# An antibody interface on a DUF306 protein

The surface covered by this antibody Fv had three parts: a largely hydrophobic patch, an exposed stretch of backbone, and a short helix carrying arginines. It belongs to a DUF306 domain-containing protein from Gammaproteobacteria.

Target sequence: MKYTLSSAALLALLIFLPSATAQDSGATPLVGSWGGPLVIGEDDLGLIFNITMADGEYSASMISDGLGIYGMPADRVSLRGLSLTVIIRRLDVEFTGTLRFDEAGEELLRIDASWFQGSEMVPVVLRPVE

Starting Fv: VH: EVQLVESGGGLVQPGGSLRLSCAASEFDVRNYYMSWVRQAPGKGLEWVSVIGVFSNAHYADSVKGRFTISRDNSKNTLYLQMNSLRAEDTGVYYCARLYNMALAYWGQGTLVTVSS VL: DIQMTQSPSSLSASVGDRVTITCQASQDIGDSLNWYQQKPGKAPKLLIFDAYNLQTGVPSRFSASGSGTDFTFTISSLQPEDIATYYCHQDSRLTSTFGQGTRLEIK

Computed backbone of the complex, before any changes:
């Protein structure tokens, strides 16, 4: 499920990221399931975030088969412009990413992110999961 | 089918050292959070340590600086190196594999006695 | 560290009784609380994870509720095989902690 962003003028597009928060009480482009590899050493442990929205606030639940995690809620999910932050205190994890839209700005294609845990960083790319 | 078998417990004098082993089967230790939990005779459970996928370790304050959790992925074995042992370290030591960070799979434990 | 306080420390009840054990966290842990059963001479067994989810194979007479700082564990109809010590356990951080335990005996 994807939202179409207005293709208005370039200046409006820069300010329009706050205007993309112009209230539509329906689903945002970020709401949904996002999956990709979580590669540590030679192993892909897998990563899925199920992201929801309620009362103007995002929530996320994490699945990673390789970590033995099958629905761990995030402690914080925040989106500031195109910057996504997910905090999972149980694992000492900070996940930070950038939302990447298509050239028209209409479809959210992926999240280019970093998984920070302790002093370690793992790059992660998340894409929609059907 | 997940199995965890602890070994290496025994009698040791205060100030001594001991290394516990936990042999795992039906899963790779490198891919899971794993913990040590201990229980003094007649007492409750005390979490001791956890190791994560980057071999990042965390310890209870009571053992920090004296105990080291580690693993050998080629032997599929978790270890607890216990140094500067004290009488209050006496107890049964369990290893466990985590599921959603809960202690879902447990070994049967190995007894450590620290006594003069 | 997050401190976990269980009540009561011990409890005697008859077969068929409803048994309630409580656990209080020293700070908000959300739903990050688990319940374990330990029979004499045996390793602990996970019964309930994430505050209220029953582990596979655990009888439905066991249940739990709560969130934040106050948690409740219930056996709806006590059976002879439920003689054990019960522990709560918080895992809201990698440095997890147990409650002191509740010894349950049959009258």
């Amino acid at each position: 499920m994807k939202y179409t962003l207005s293709s208005a003028a370039l200046l409006a597009l820069l300010i329009f990221l706050p205007s993309a928060t112009a209230q539509d009480s329906g689903a945002t482009p970020l709401v949904g399931s996002w999956g990709g590899p979580l590669v540590i050493g030679e192993d892909d442990l897998g990563l899925i975030f199920n992201i929801t929205m309620a009362d103007g606030e995002y929530s996320a639940s994490m699945i990673s088969d390789g970590l033995g995690i099958y629905g761990m809620p995030a402690d914080r999910v925040s989106l500031r412009g195109l910057s996504l932050t997910v905090i999972i205190r149980r694992l000492d994890v900070e996940f930070t990413g950038t939302l990447r839209f298509d050239e028209a700005g209409e479809e959210l294609l992926r999240i280019d992110a970093s998984w920070f845990q302790g002093s370690e960083m793992v790059p992660v790319v998340l894409r929609p999961v059907e | 089918e997940v199995q965890l078998v602890e070994s290496g417990g025994g009698l040791v004098q205060p100030g001594g050292s001991l290394r516990l082993s936990c042999a795992a089967s039906e899963f790779d230790v490198r891919n899971y959070y794993m913990s040590w939990v201990r229980q003094a005779p007649g007492k409750g459970l005390e979490w001791v340590s956890v190791i994560g996928v980057f071999s990042n370790a965390h310890y209870a304050d009571s053992v920090k600086g004296r105990f080291t959790i580690s693993r050998d992925n080629s032997k599929n074995t978790l270890y607890l190196q216990m140094n500067s042992l004290r009488a209050e370290d006496t107890g049964v030591y369990y290893c466990a594999r985590l599921y959603n960070m809960a202690l879902a799979y447990w070994g049967q434990g190995t007894l450590v006695t620290v006594s003069s | 560290d997050i401190q976990m306080t269980q009540s009561p420390s011990s409890l005697s009840a008859s077969v068929g009784d409803r048994v309630t054990i409580t656990c209080q966290a020293s700070q908000d842990i959300g739903d990050s609380l688990n319940w374990y059963q330990q029979k004499p001479g045996k390793a602990p067994k996970l019964l309930i994870f994430d505050a209220y989810n029953l582990q596979t194979g655990v009888p439905s007479r066991f249940s739990a509720s709560g969130s934040g700082t106050d948690f409740t564990f219930t056996i709806s109809s006590l059976q002879p095989e439920d003689i054990a010590t019960y522990y709560c356990h918080q895992d809201s951080r990698l440095t997890s902690t147990f409650g002191q335990g509740t010894r349950l005996e049959i009258k």

Every structure and binding effect here is a model's prediction, presumably a reasonable guess, but never a measurement. Numbering runs sequentially along each chain. Antibody residues are labelled heavy or light, and all others belong to the target. Each mutant was compared with the parent, the best design up to that point.

## The Leu91 contact and CDR-H2

Light L94P changed a CDR-L3 leucine that lay against Arg90 and Leu91. The mutant ranked worse. Proline kept only Arg90, probably lacking the reach for Leu91, and a new hydrogen bond from heavy Tyr33 to the Leu91 backbone did not compensate.

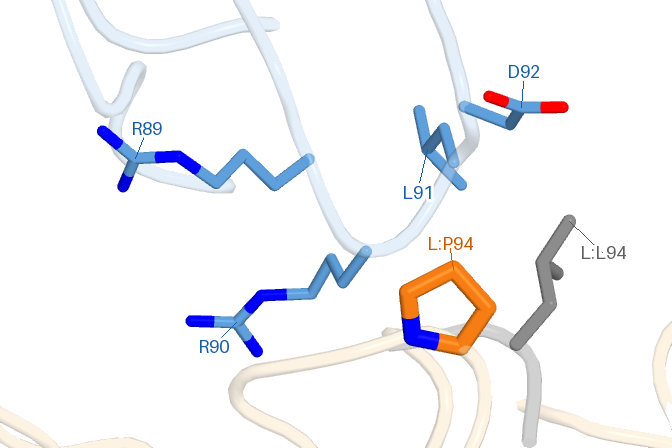
Light L94P near Arg90 and Leu91, with the old side chain gray, the new one orange and target residues blue. In every panel, a dashed line is a polar contact in that particular model; the description keeps to bonds found in a majority of the models.

Heavy F54M replaced a CDR-H2 ring that rested on Ile40, Gln117, Glu120 and Val122. Predicted affinity fell sharply. The model found no reliable pose, perhaps because a flexible chain covers this patch less well than a flat ring.

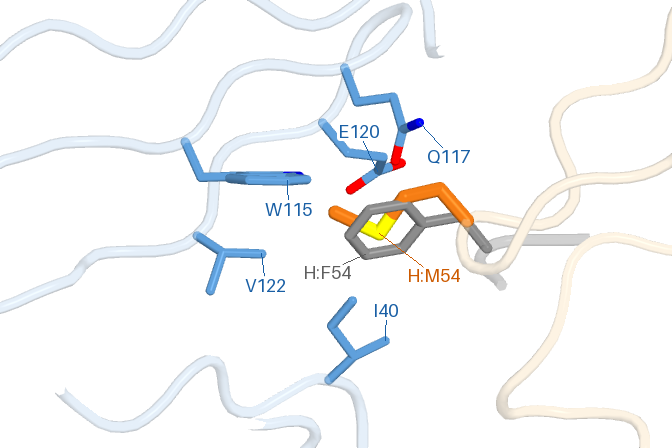
Heavy F54M near Ile40, Gln117, Glu120 and Val122.

Heavy F54I put a branched side chain in place of the same ring. It underperformed in silico, though less severely. Its placement was also uncertain, suggesting that hydrophobicity alone was not enough.

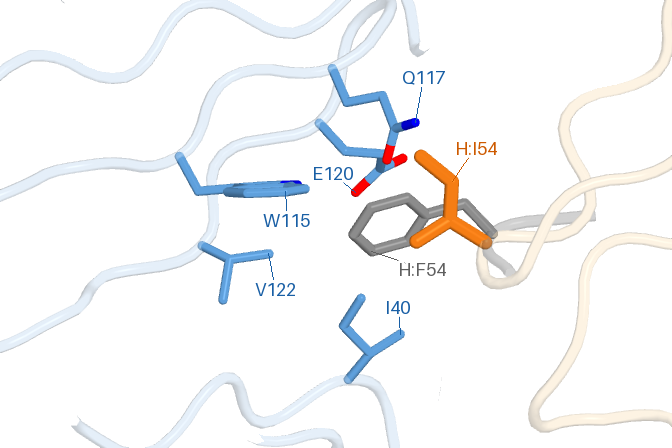
Heavy F54I near Ile40, Gln117, Glu120 and Val122.

Heavy R30N+N31D+V53Y altered an arginine paired with Asp43, an asparagine touching Leu45, and a valine against Ile40 and Leu67. The mutant ranked far worse and could not be docked with confidence. A lost salt bridge, repulsion from Asp43 or crowding by tyrosine could each have contributed.

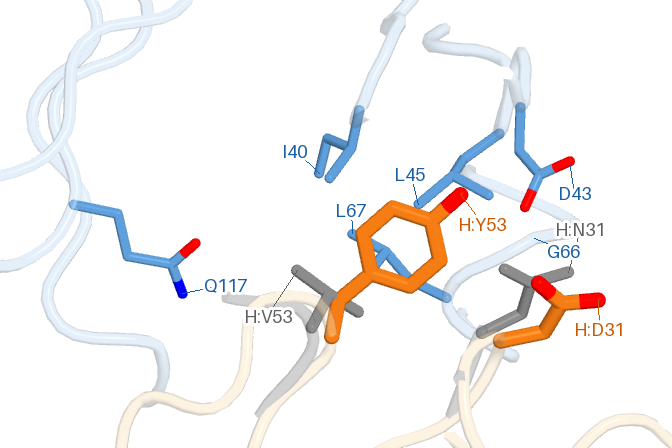
Heavy V53Y+N31D laid onto the earlier design's pose, near Ile40, Asp43, Leu45 and Leu67.

Heavy V53M changed only that valine beside Ile40 and Leu67. It was predicted to bind more tightly and became the parent. Methionine kept those contacts and reached Trp115 and Gln117, apparently filling space that valine left empty. Heavy Asn31 gained a hydrogen bond to Asp43 and heavy Tyr33 met Leu67, while light Leu94 let go of Arg90.

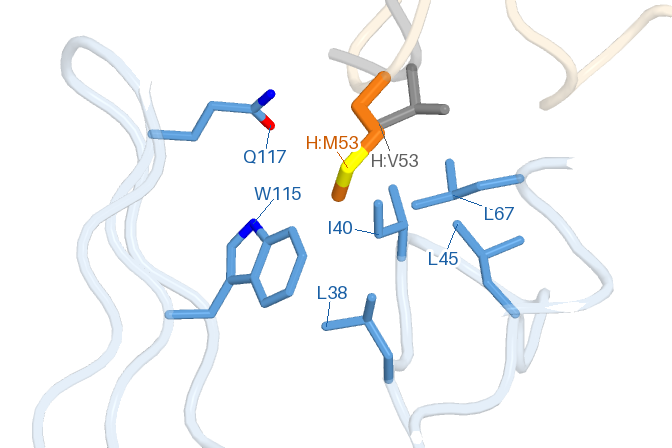
Heavy V53M among Ile40, Leu67, Trp115 and Gln117.

## The arginine helix and neighbouring contacts

Heavy F54Q + light D50Q+D91Y replaced the ring over Ile40 and Val122, along with the aspartates salt-bridged to Arg90. These changes were predicted to destabilize the complex severely. No dependable pose emerged, and with separate sites altered together, no single change could be blamed.

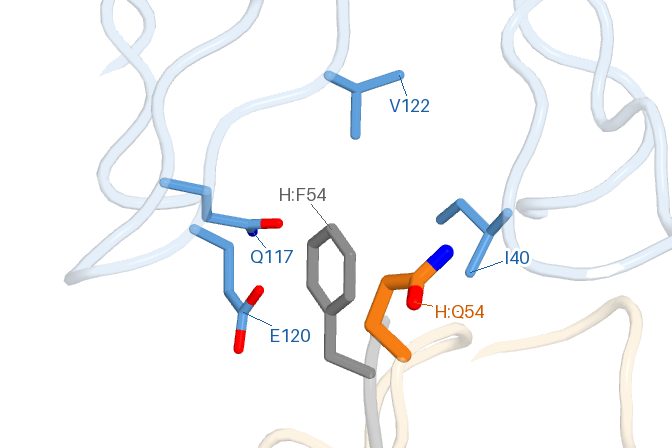
Heavy F54Q laid onto the earlier design's pose, near Ile40, Gln117, Glu120 and Val122.

Light D91Y alone removed the CDR-L3 salt bridge to Arg90. Predicted affinity fell steeply, and the binding mode became uncertain. Tyrosine both removed a complementary charge and added bulk, either of which might explain the loss.

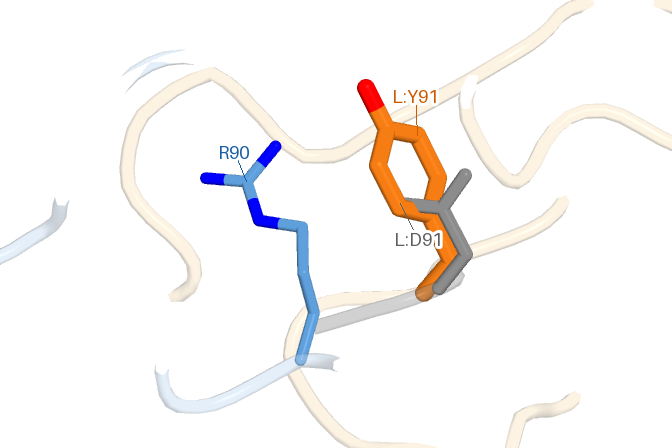
Light D91Y beside Arg90.

Light L94A shortened the leucine touching Leu91. This mutant was predicted to bind much more weakly. It had no trustworthy pose, but like proline, alanine was probably too short to cover Leu91.

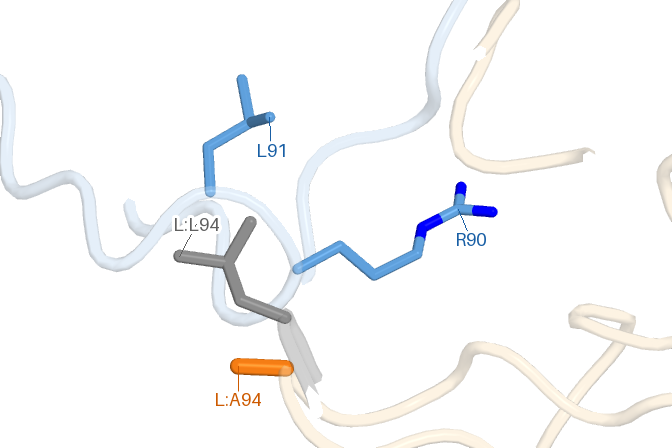
Light L94A beside Arg90 and Leu91.

Heavy M53V+Y99E + light L94P changed the methionine reaching Trp115, a CDR-H3 tyrosine against Tyr70, and the leucine on Leu91. The combination ranked worse. Valine touched only Leu67, glutamate still met Tyr70, and proline traded Leu91 for Arg90. Heavy Asn31 lost its hydrogen bond to Asp43, and heavy Asn100 those to Gly71 and Arg90. Valine and proline had each been the less favored choice before, so the glutamate's effect remained unknown.

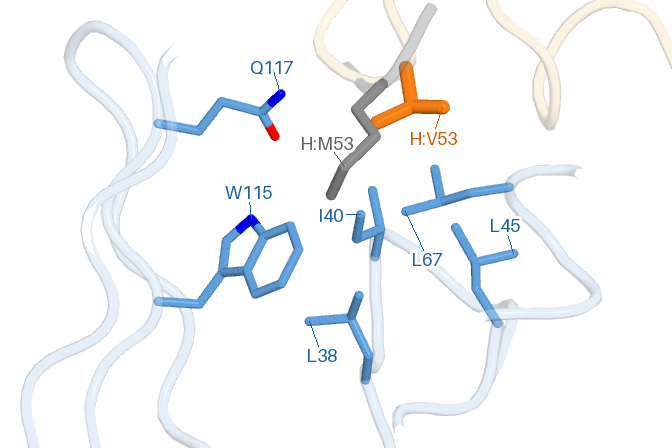
Heavy M53V among Ile40, Leu67, Trp115 and Gln117.

Heavy Y99F + light D31Y+S92D changed the tyrosine on Tyr70, a CDR-L1 aspartate with no lasting target contact, and a CDR-L3 serine that grazed Arg89 and Arg90. This set outperformed the parent in silico and was carried forward. Heavy Phe99 stayed on Tyr70, light Tyr31 found no steady partner, and light Asp92 formed a salt bridge with Arg89. Light Ser32 gained packing on Arg90 and light Leu94 a backbone hydrogen bond to it, while heavy Asn100 lost its bond to Gly71. The new charge pair was a plausible cause, but it was never tested alone.

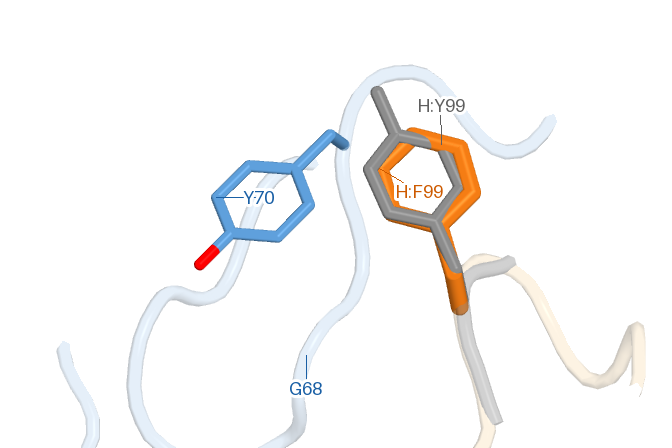
Heavy Y99F near Gly68 and Tyr70.

## The hydrophobic patch, the exposed strand and Arg90

Heavy F54L exchanged the ring on Ile40, Gln117, Glu120 and Val122 for leucine. It underperformed badly in silico, with no convincing pose. As with methionine and isoleucine, an aliphatic side chain seemed unable to replace a broad aromatic face.

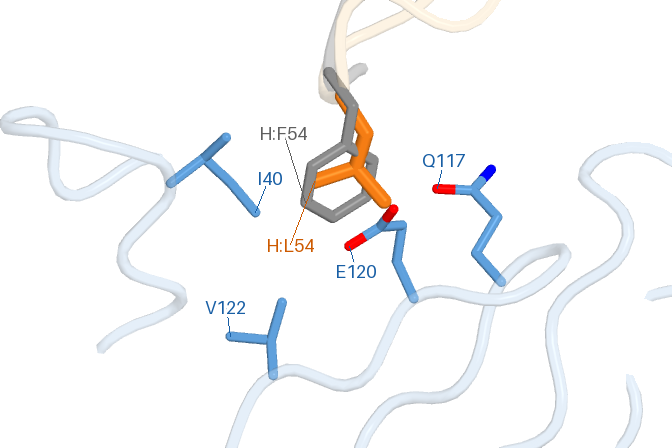
Heavy F54L near Ile40, Gln117, Glu120 and Val122.

Heavy N100Q lengthened a CDR-H3 asparagine that hydrogen-bonded to the backbone of Gly68 and Tyr70 and, through its own backbone, to Arg90. Predicted affinity fell. Glutamine kept those bonds, added one to Gly71 and leaned on Tyr70, while heavy Tyr32 lost Gly68. The contacts did not clearly explain the result, though a longer side chain may cost more to hold still.

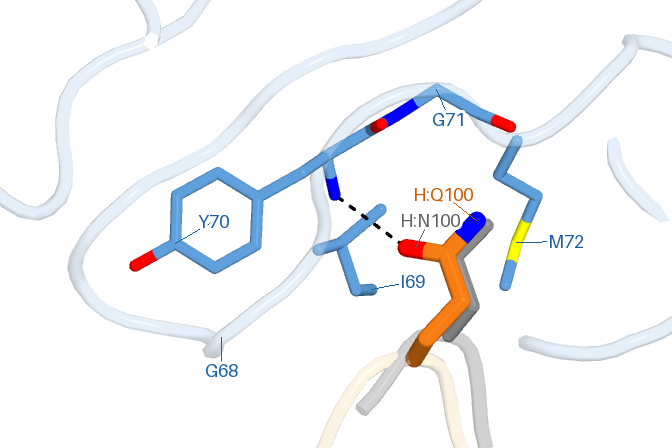
Heavy N100Q along Gly68, Tyr70 and Gly71.

Light D50V removed the CDR-L2 salt bridge to Arg90. The change was predicted to destabilize the complex greatly, and the model could not settle on a pose. Valine offers an arginine neither charge nor hydrogen bonds, which was the likely problem.

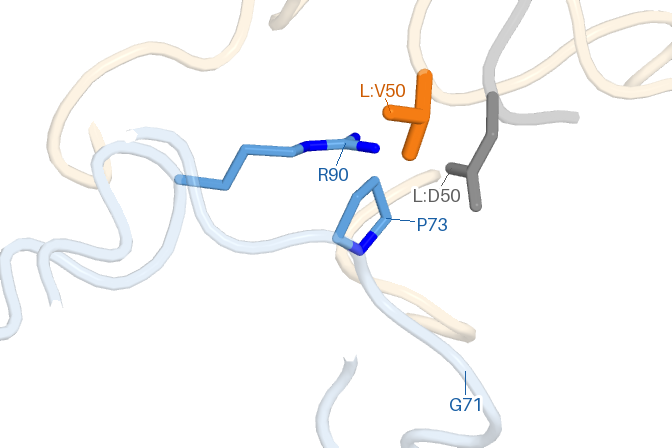
Light D50V near Pro73 and Arg90.

Heavy N100Y put a ring where asparagine bonded to Gly68, Tyr70 and Arg90. The mutant ranked far worse. No reliable pose was found, and taken with glutamine, this suggested a site suited to a short polar side chain.

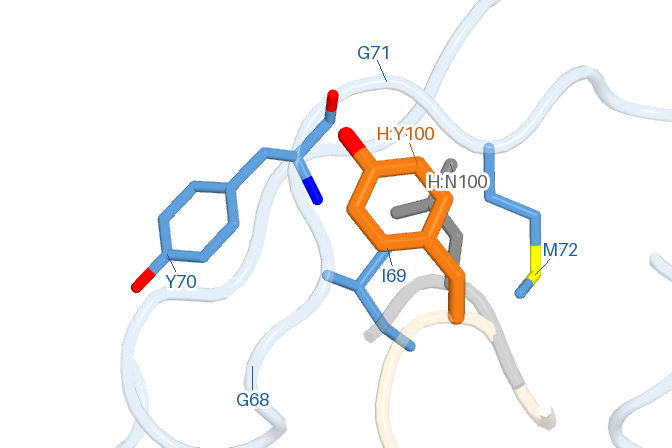
Heavy N100Y along Gly68, Tyr70 and Gly71.

Light N34Y enlarged a CDR-L1 residue that had no consistent target contact. Predicted affinity rose, making this the new parent. Tyrosine hydrogen-bonded to Arg90, probably because it spanned a gap that asparagine could not. Heavy Met101 now lay against Arg90, and the backbones of light Asp28 and light Arg93 bonded to Arg89. In exchange, Arg90 lost its salt bridge with light Asp91, its bond to heavy Asn100 and its packing with light Ser32.

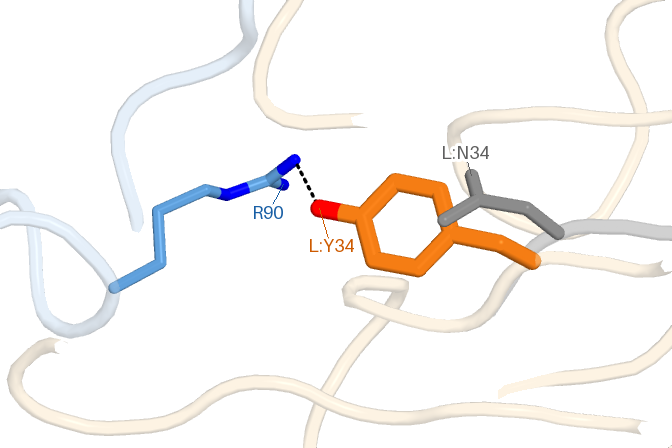
Light N34Y beside Arg90.

Heavy F54V + light S32T+D91N changed the ring on the hydrophobic patch, a serine hydrogen-bonded to Arg90, and the aspartate now simply resting against Arg90. The mutant was predicted to bind far more weakly, and its pose was unresolved. Losing the ring might have been enough, judging from earlier mutants, so little could be learned about the light changes.

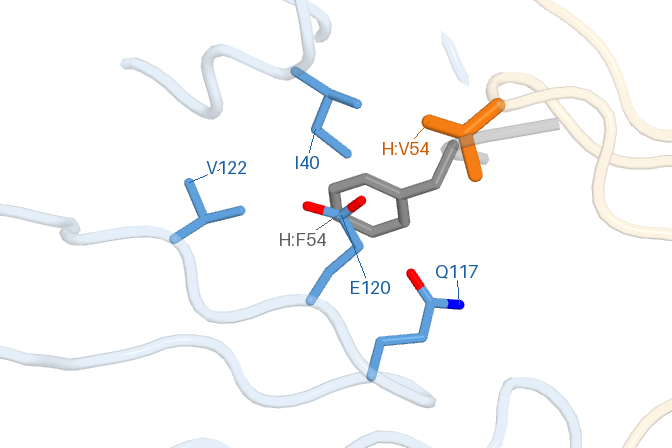
Heavy F54V near Ile40, Gln117, Glu120 and Val122.

Heavy N100Q was tried again on this parent, where asparagine bonded to the backbone of Gly68 and Tyr70. This time it ranked far worse. Glutamine again kept those bonds and added Gly71, light Asp92 gained packing on Arg89, and heavy Met101 lost Ile69. The contacts did not account for so large a drop, but the extra hydrogen bond helped neither parent overall.

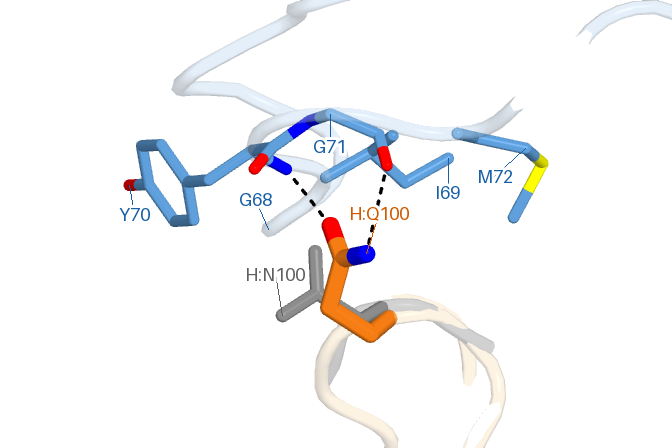
Heavy N100Q along Gly68, Ile69, Tyr70 and Gly71.

## The whole interface

The best design carried heavy V53M+Y99F and light D31Y+N34Y+S92D. It ranked far better than the start, and its interface was modelled with confidence.

Final Fv: VH: EVQLVESGGGLVQPGGSLRLSCAASEFDVRNYYMSWVRQAPGKGLEWVSVIGMFSNAHYADSVKGRFTISRDNSKNTLYLQMNSLRAEDTGVYYCARLFNMALAYWGQGTLVTVSS VL: DIQMTQSPSSLSASVGDRVTITCQASQDIGYSLYWYQQKPGKAPKLLIFDAYNLQTGVPSRFSASGSGTDFTFTISSLQPEDIATYYCHQDDRLTSTFGQGTRLEIK

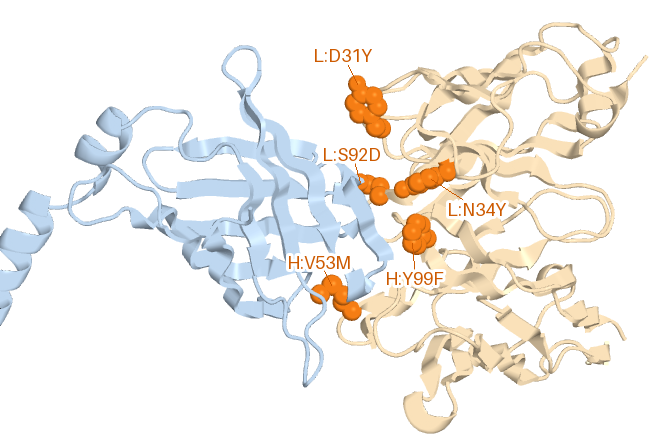
The final complex, with the target pale blue, the binder pale orange and side chains that differ from the start as orange spheres.

On the hydrophobic patch, the predictions favored phenylalanine at heavy 54 over Ile40 and Val122, and a long, flexible methionine at heavy 53 reaching Trp115. Along the Gly68 to Tyr70 strand, they favored a compact asparagine at heavy 100, with an aromatic neighbour at heavy 99 in every parent.

Around Arg90, they favored aspartates at light 50 and 91 and a tyrosine at light 34, with leucine at light 94 covering Leu91. Light Asp92 facing Arg89 and heavy Arg30 facing Asp43 supplied complementary charges, although neither was tested alone.

The changes to avoid, by these predictions, were aliphatic replacements at heavy 54, larger residues at heavy 100, shorter ones at light 94, and hydrophobic or bulky substitutes for the aspartates beside Arg90.